The starting design is an 86-residue helical minibinder that lays its fourth helix across the strands, helices and loops of its target, with its first two helices adding contacts alongside. The target is a HicB family protein from Solobacterium moorei, the antitoxin component of a toxin-antitoxin system.

Target sequence: MEVSFMLSVYPACFFIENEGYSVIFPDLNYLATEGETLSDALNNATECLASYLYKPLPDQIINPPSKLADVSLEKVAKKINSSVEAGSFVKLVSVDAEQYAKKYF

Starting binder sequence: KSERKKILEKILEKLQKMDVERLARIAEAVADIDVDDEEFIESVAKAVFNDGDVDADDDFRFSGRKSFRRAFSFLHRLFRLFRIAL

A model of the two together, with the target as the first chain:
């Protein structure tokens, strides 16, 4: 009926950890999540992004997404006083926050 | 109406105005609160609203019990709790 398809796409840094991954969205005020496996981290990143973007609070920081190529793992890690382990990567994460919320919130 | 939702909304509004360095300090402070959502919410609230009363900066006493980056996941936990409190 009046269906809105608003796919939001943001780059996220997936940092290798001793047991799993940490995930940070540099454009969204360092919004972060984690997972014990790559699959968990990817699923949690989707939920995290939806949770953040759905009906945002007044003055919530939602910068335009950076281009994937412009995101530096090293710069993001340095900002939070940490380093980059081998195998870490940047990936685009997408979600339609309204559709996600209707199903899960 | 949910009192948890109102408290979370106030916390999140305050957090939106904080820079990444401040967020990192809060992440470290609550890193080991794994299970109890009420203890977690209370500790975040203390870090957000009363930190200046005890000393604005908690960085003078860092502990690496959890990976520093993984501790930032407290943000996902807060937003998720906010959404399900509706």
């Amino acid at each position: 009926m009046e269906v809105s398809f608003m796919l939001s796409v943001y780059p996220a840094c997936f940092f290798i950890e001793n047991e799993g991954y940490s995930v940070i969205f540099p454009d969204l005020n360092y919004l972060a999540t984690e997972g014990e496996t790559l699959s968990d981290a990817l699923n949690n990143a989707t939920e995290c992004l939806a949770s953040y973007l759905y009906k945002p609070l007044p003055d919530q920081i939602i910068n335009p997404p950076s281009k994937l190529a412009d995101v530096s793992l090293e710069k993001v890690a340095k900002k939070i006083n940490s380093s980059v382990e081998a195998g870490s990567f940047v990936k685009l994460v997408s979600v339609d926050a309204e559709q996600y919320a209707k199903k899960y919130f | 109406k949910s009192e948890r939702k109102k408290i979370l909304e106030k916390i999140l509004e305050k957090l939106q105005k904080m820079d990444v360095e401040r967020l990192a300090r809060i992440a470290e402070a609550v890193a080991d609160i794994d299970v109890d959502d009420e203890e977690f919410i209370e500790s975040v609230a203390k870090a957000v609203f009363n930190d200046g009363d005890v000393d604005a900066d908690d960085d003078f006493r860092f502990s690496g019990r959890k990976s520093f980056r993984r501790a930032f996941s407290f943000l996902h936990r807060l937003f998720r709790l906010f959404r399900i409190a509706l």

Every structure here is a computed model, and every outcome a prediction drawn from it rather than a measurement.

Near the start of the binder's helix 4, R69 and R70 meet an acidic patch around the target's E17 and E34. Midway along, binder H76 sits between a target strand and helix, and toward the end, F79 and R83 lie near target S51. Each candidate mutates the working design, meaning the best one so far.

## Valine at 79

What does F79->V do in the binder's helix 4? It ranks far worse than the starting design. The phenylalanine ring rests against target L31, S51 and Y52, and with valine the model cannot place the binder reliably. Valine is still hydrophobic, but probably too short to span that surface.

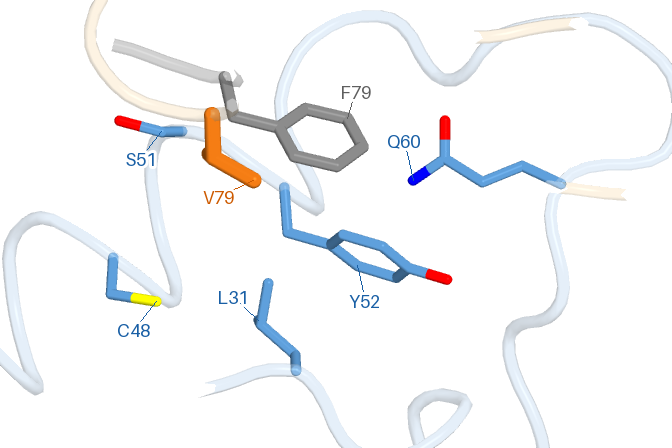
F79->V overlaid on the earlier pose near target L31, S51 and Y52, with the old side chain gray, the new one orange and target residues blue. In every panel, a dashed line is a polar contact in that particular model; the text follows the consensus of the predictions, so the two can differ.

## Leucine at 76

How does H76->L, in the middle of helix 4, fare? Predicted affinity falls steeply. Histidine fits against target T33, N44, E47 and C48, hydrogen-bonds to T33 and E47, and has a backbone hydrogen bond to A32. The mutant has no dependable binding pose, plausibly because leucine's side chain cannot form hydrogen bonds in this partly polar site.

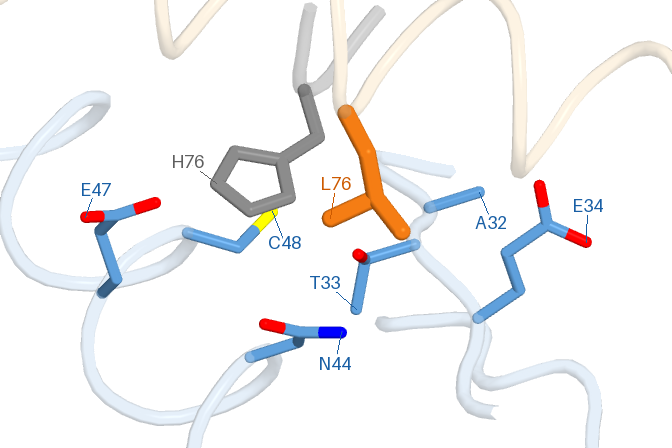
H76->L overlaid on the earlier pose, with target A32, T33, N44 and E47.

## Valine at 80

What happens with R80->V, one helical turn later? The calculation strongly disfavors it. Arginine forms a salt bridge with target E47, while the valine version leaves the binder's position uncertain. Losing the charge pair is a likely cause, and valine's poor fit to helical backbones may add to it.

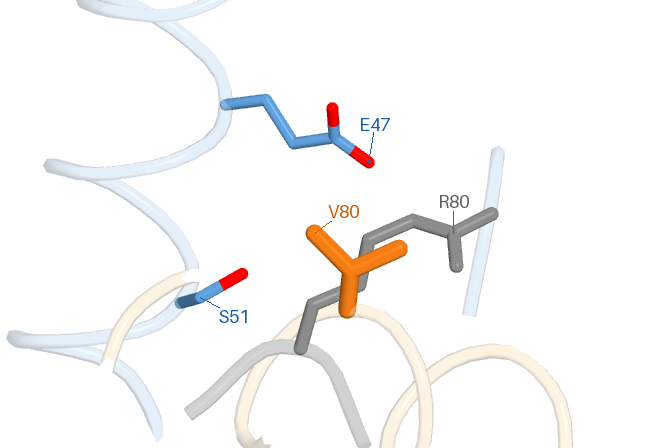
R80->V beside target E47 and S51.

## Tyrosine at 69

Where does R69->Y, early in helix 4, land? By the model, it is much less likely to bind. Arginine lies against target F15, I24 and I80 and forms salt bridges with E17 and E85. It also hydrogen-bonds to S22, S82 and the backbones of I16 and S83. No convincing complex emerges with tyrosine, whose rigid, neutral ring presumably cannot reproduce that network.

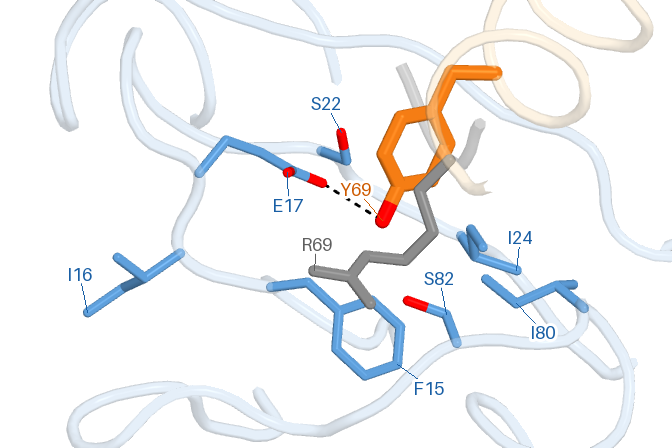
R69->Y among target F15, E17, S22, I24, I80 and S82.

## Phenylalanine at 76

Does H76->F, which swaps one ring for another, change the picture? It ranks far below the starting design. The model no longer settles on a pose. Phenylalanine is flat like histidine, but larger and without ring nitrogens, so aromatic character alone seems insufficient beside target T33 and E47.

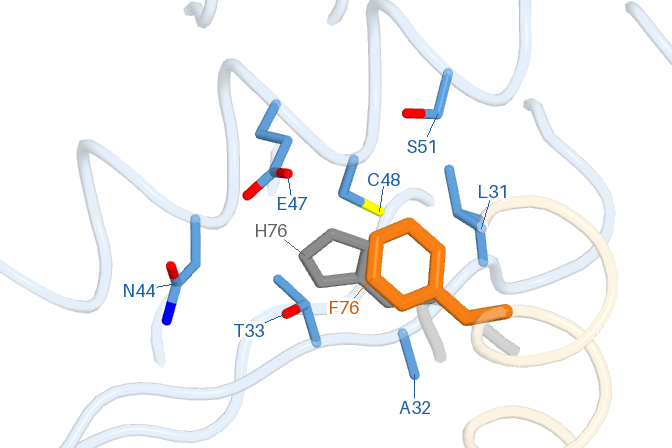
H76->F with target T33, N44, E47 and C48.

## Serine at 79

What about the small, polar substitution F79->S? Predicted affinity drops sharply. Serine offers little to replace the ring against target L31, S51 and Y52, and the binder's placement becomes unreliable. Together with the valine result, this suggests that the position needs hydrophobic bulk.

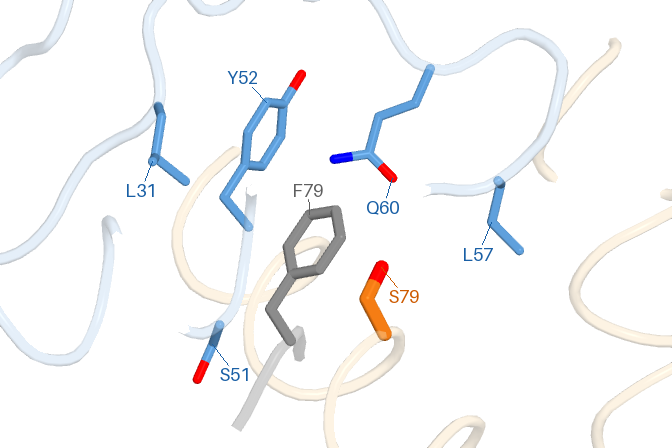
F79->S near target L31, S51 and Y52.

## Valines at 12 and 82

How does L12->V/F82->V, spanning helices 1 and 4, compare? The pair is heavily disfavored by the calculation. Both original side chains touch L57 on a target loop, and the double mutant yields no trustworthy pose. Shortening them may loosen that grip or disturb the binder's own fold, though the two effects and the two mutations cannot be separated here.

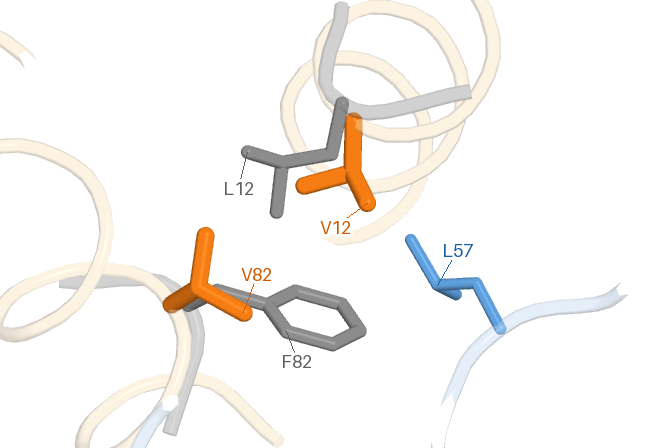
L12->V/F82->V overlaid on the earlier pose around target L57.

## Glutamines at 13 and 86

What comes of E13->Q/L86->Q, in helix 1 and at the binder's tail? This candidate ranks better and becomes the working design, carrying both mutations forward. Position 13 only grazes target L57 before and after, and position 86 has no consistent target contact in either form, so the contacts do not explain the gain. Removing a negative charge might suit this acidic target, but neither mutation is tested alone.

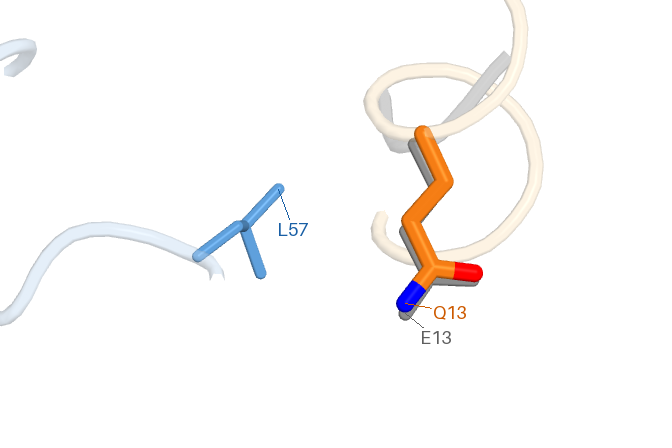
E13->Q next to target L57.

## Glutamine at 70

What is the effect of R70->Q in helix 4? Predicted affinity rises, and the mutation joins the working design. Arginine leans on target E17 and E34, with a salt bridge to E34 and a hydrogen bond to the E19 backbone. Glutamine stays against E17 and hydrogen-bonds to E34.

Meanwhile, binder K66 picks up a salt bridge with E34, and binder F72 loses its packing with target Y30. A shorter, neutral residue at 70 may let the nearby lysine take over the charge pairing.

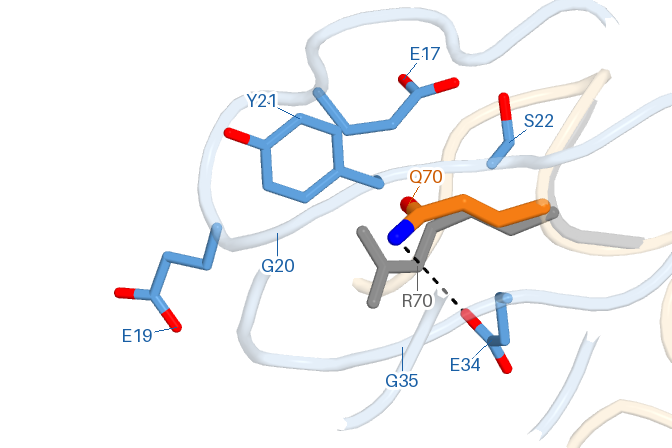
R70->Q with target E17, E19 and E34.

## Glutamate at 69, phenylalanine at 83

How does R69->E/R83->F, at opposite ends of helix 4, turn out? The model finds it far less likely to bind than the working design. No reliable pose remains. Glutamate puts a negative charge where R69 paired with target E17. Phenylalanine cannot supply R83's hydrogen bonds to the backbones of target S51 and Y54, even if it could keep the contact with F105. Either change could be responsible.

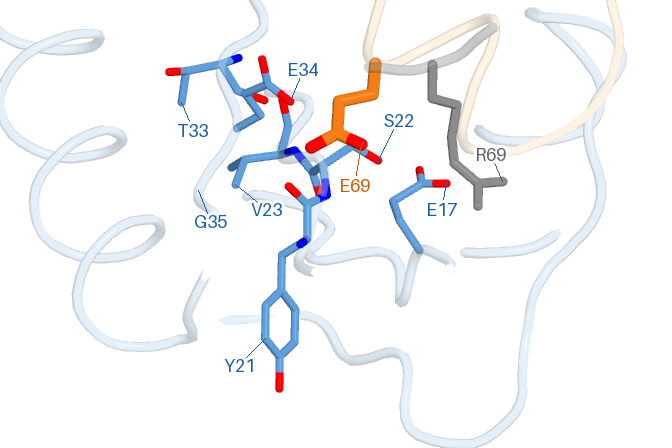
R69->E overlaid on the earlier pose, with target E17, S22 and E34.

## Tyrosine at 76

And H76->Y, which offers a ring with a polar group? It ranks much worse than the working design. The model cannot dock it with any certainty. Tyrosine can form hydrogen bonds, but its hydroxyl sits farther out than histidine's nitrogens, probably too far for target T33 and E47. All three replacements point to a site that selects for both size and hydrogen-bond geometry.

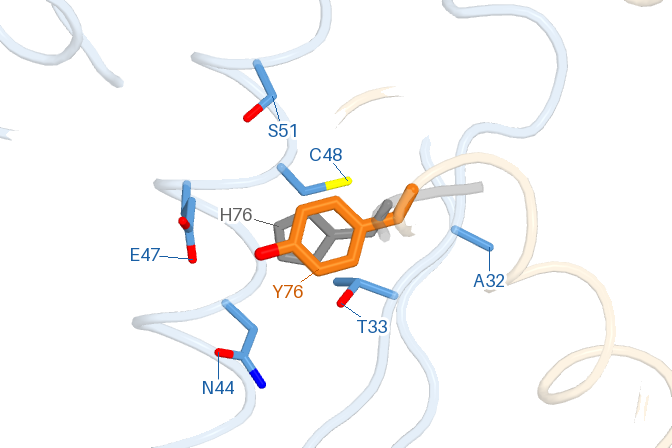
H76->Y among target T33, N44, E47 and C48.

## Glycine at 72

What follows from F72->G, which removes a side chain from helix 4? Predicted affinity falls a long way. In the working design the ring only brushes target Y30 and A32, and glycine keeps just a faint touch on A32. Yet the whole binder shifts. Its R65 gains contacts with target E17 and S82, while its Q16 loses hydrogen bonds to Y52 and the I61 backbone, and its V20 leaves Y30. The ring may help seat the binder, and flexible glycine may also weaken the helix.

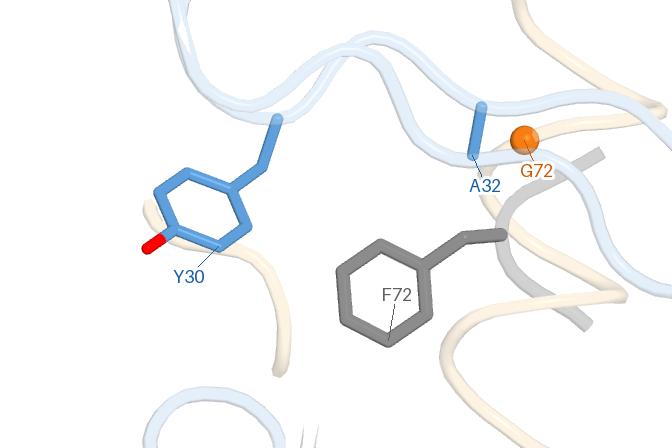
F72->G beside target Y30 and A32.

## Tyrosine at 72

What does adding a hydroxyl through F72->Y do? The calculation disfavors it by a wide margin. The light contacts with target Y30 and A32 persist, but binder K66 loses its salt bridge to E34, and binder R69 its hydrogen bonds to S22 and the I16 backbone. As with glycine, the losses appear elsewhere, suggesting that F72 helps position other interface residues.

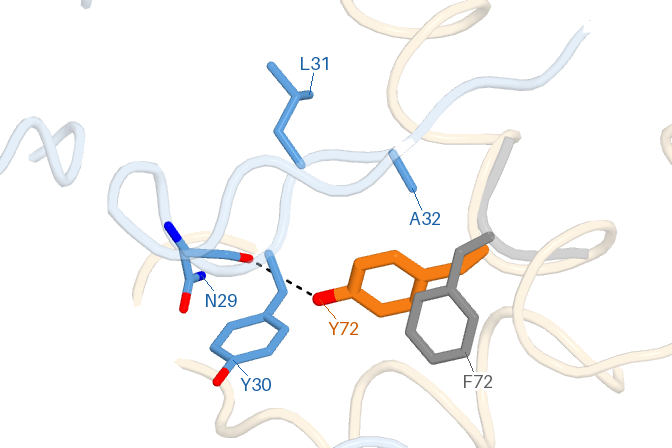
F72->Y near target N29, Y30, L31 and A32.

## Histidine at 66

How does K66->H, in the loop before helix 4, perform? Binding becomes much less likely, by the model. Lysine's salt bridge with target E34 gives way to no lasting contact, and binder Q16 loses its hydrogen bond to target Y52. Histidine is shorter and mostly neutral, which supports the idea that the lysine's charge pair matters.

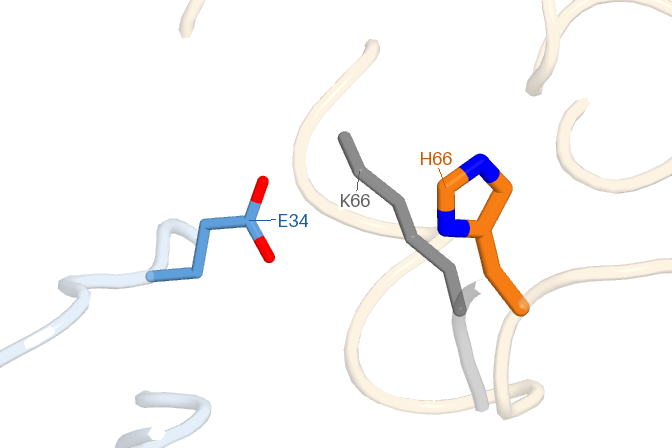
K66->H with target E34.

## Valine at 68

Where does F68->V, at the start of helix 4, rank? It ranks better and is kept in the working design. Phenylalanine presses against target I80, whereas valine only skims I80 and S82. Binder F72 regains its packing with target Y30, and binder F79 loses contact with L31. The smaller side chain may let the helix settle more favorably, though the contacts give no clear cause.

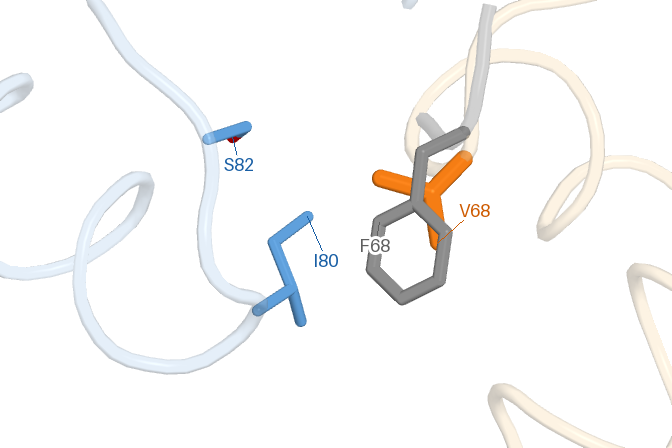
F68->V beside target I80 and S82.

## Arginine at 70, leucine at 82

What results from Q70->R/F82->L, one reversion and one new mutation in helix 4? Predicted affinity falls markedly. Glutamine at this stage simply rests on target E17, and arginine restores the E34 salt bridge and E19 backbone bond. Leucine keeps phenylalanine's contact with target L57.

Elsewhere, binder V20 and F79 gain contacts with target K79 and Q60, respectively, but binder R69 loses its E85 salt bridge and H76 its E47 hydrogen bond. Those losses may outweigh the gains. The earlier benefit of glutamine makes arginine a suspect, without clearing leucine.

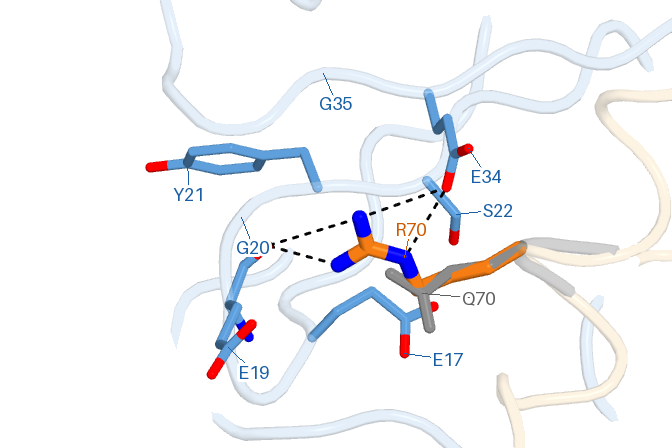
Q70->R with target E17, E19 and E34.

## Isoleucine at 9

What does E9->I do in helix 1? It ranks worse, so the working design stays unchanged. Both side chains lie against target L57. Binder V68 gains packing with target I80, while binder R69 loses its E85 salt bridge and R80 its packing against E47. A hydrophobic partner for L57 looks sensible, but it may nudge helix 4 away from its preferred fit.

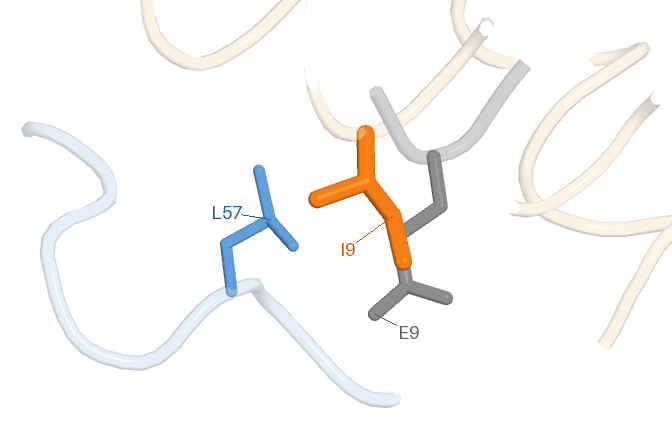
E9->I next to target L57.

## The resulting design and its target

The best design overall carries E13->Q/F68->V/R70->Q/L86->Q. It ranks far better than the start, and its interface is modeled with confidence.

Final binder sequence: KSERKKILEKILQKLQKMDVERLARIAEAVADIDVDDEEFIESVAKAVFNDGDVDADDDFRFSGRKSVRQAFSFLHRLFRLFRIAQ

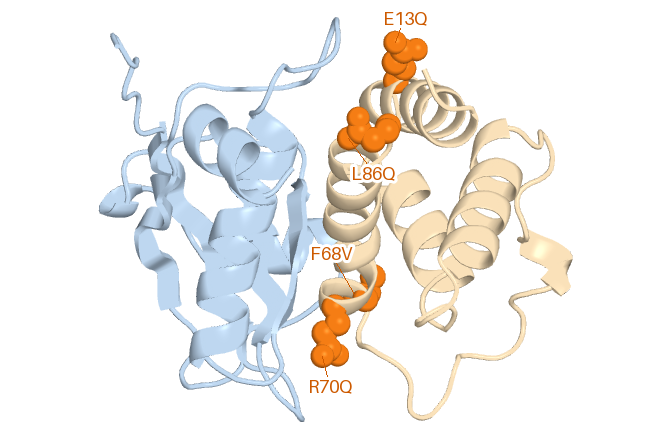
The whole final complex, with the target pale blue, the binder pale orange and side chains that differ from the start as orange spheres.

The predictions favor a binder whose helix 4 carries the interface. They call for arginine at 69 in the pocket around target E17, histidine at 76 between T33 and E47, a large hydrophobic ring at 79 against S51 and Y52, and arginine at 80 opposite E47. Phenylalanine at 72 is preferred to both glycine and tyrosine despite its modest contacts. Binder L12, F82 and R83 also seem worth keeping, although they are changed only in pairs.

Around the start of that helix, the calculation favors valine at 68 and neutral glutamine at 70, with lysine at 66 supplying the charge for target E34. It disfavors shrinking the rings at 72 and 79, replacing the polar anchors with hydrophobic or aromatic residues, and putting isoleucine at 9. Since mutations can alter contacts far away, each is best judged across the whole modeled interface.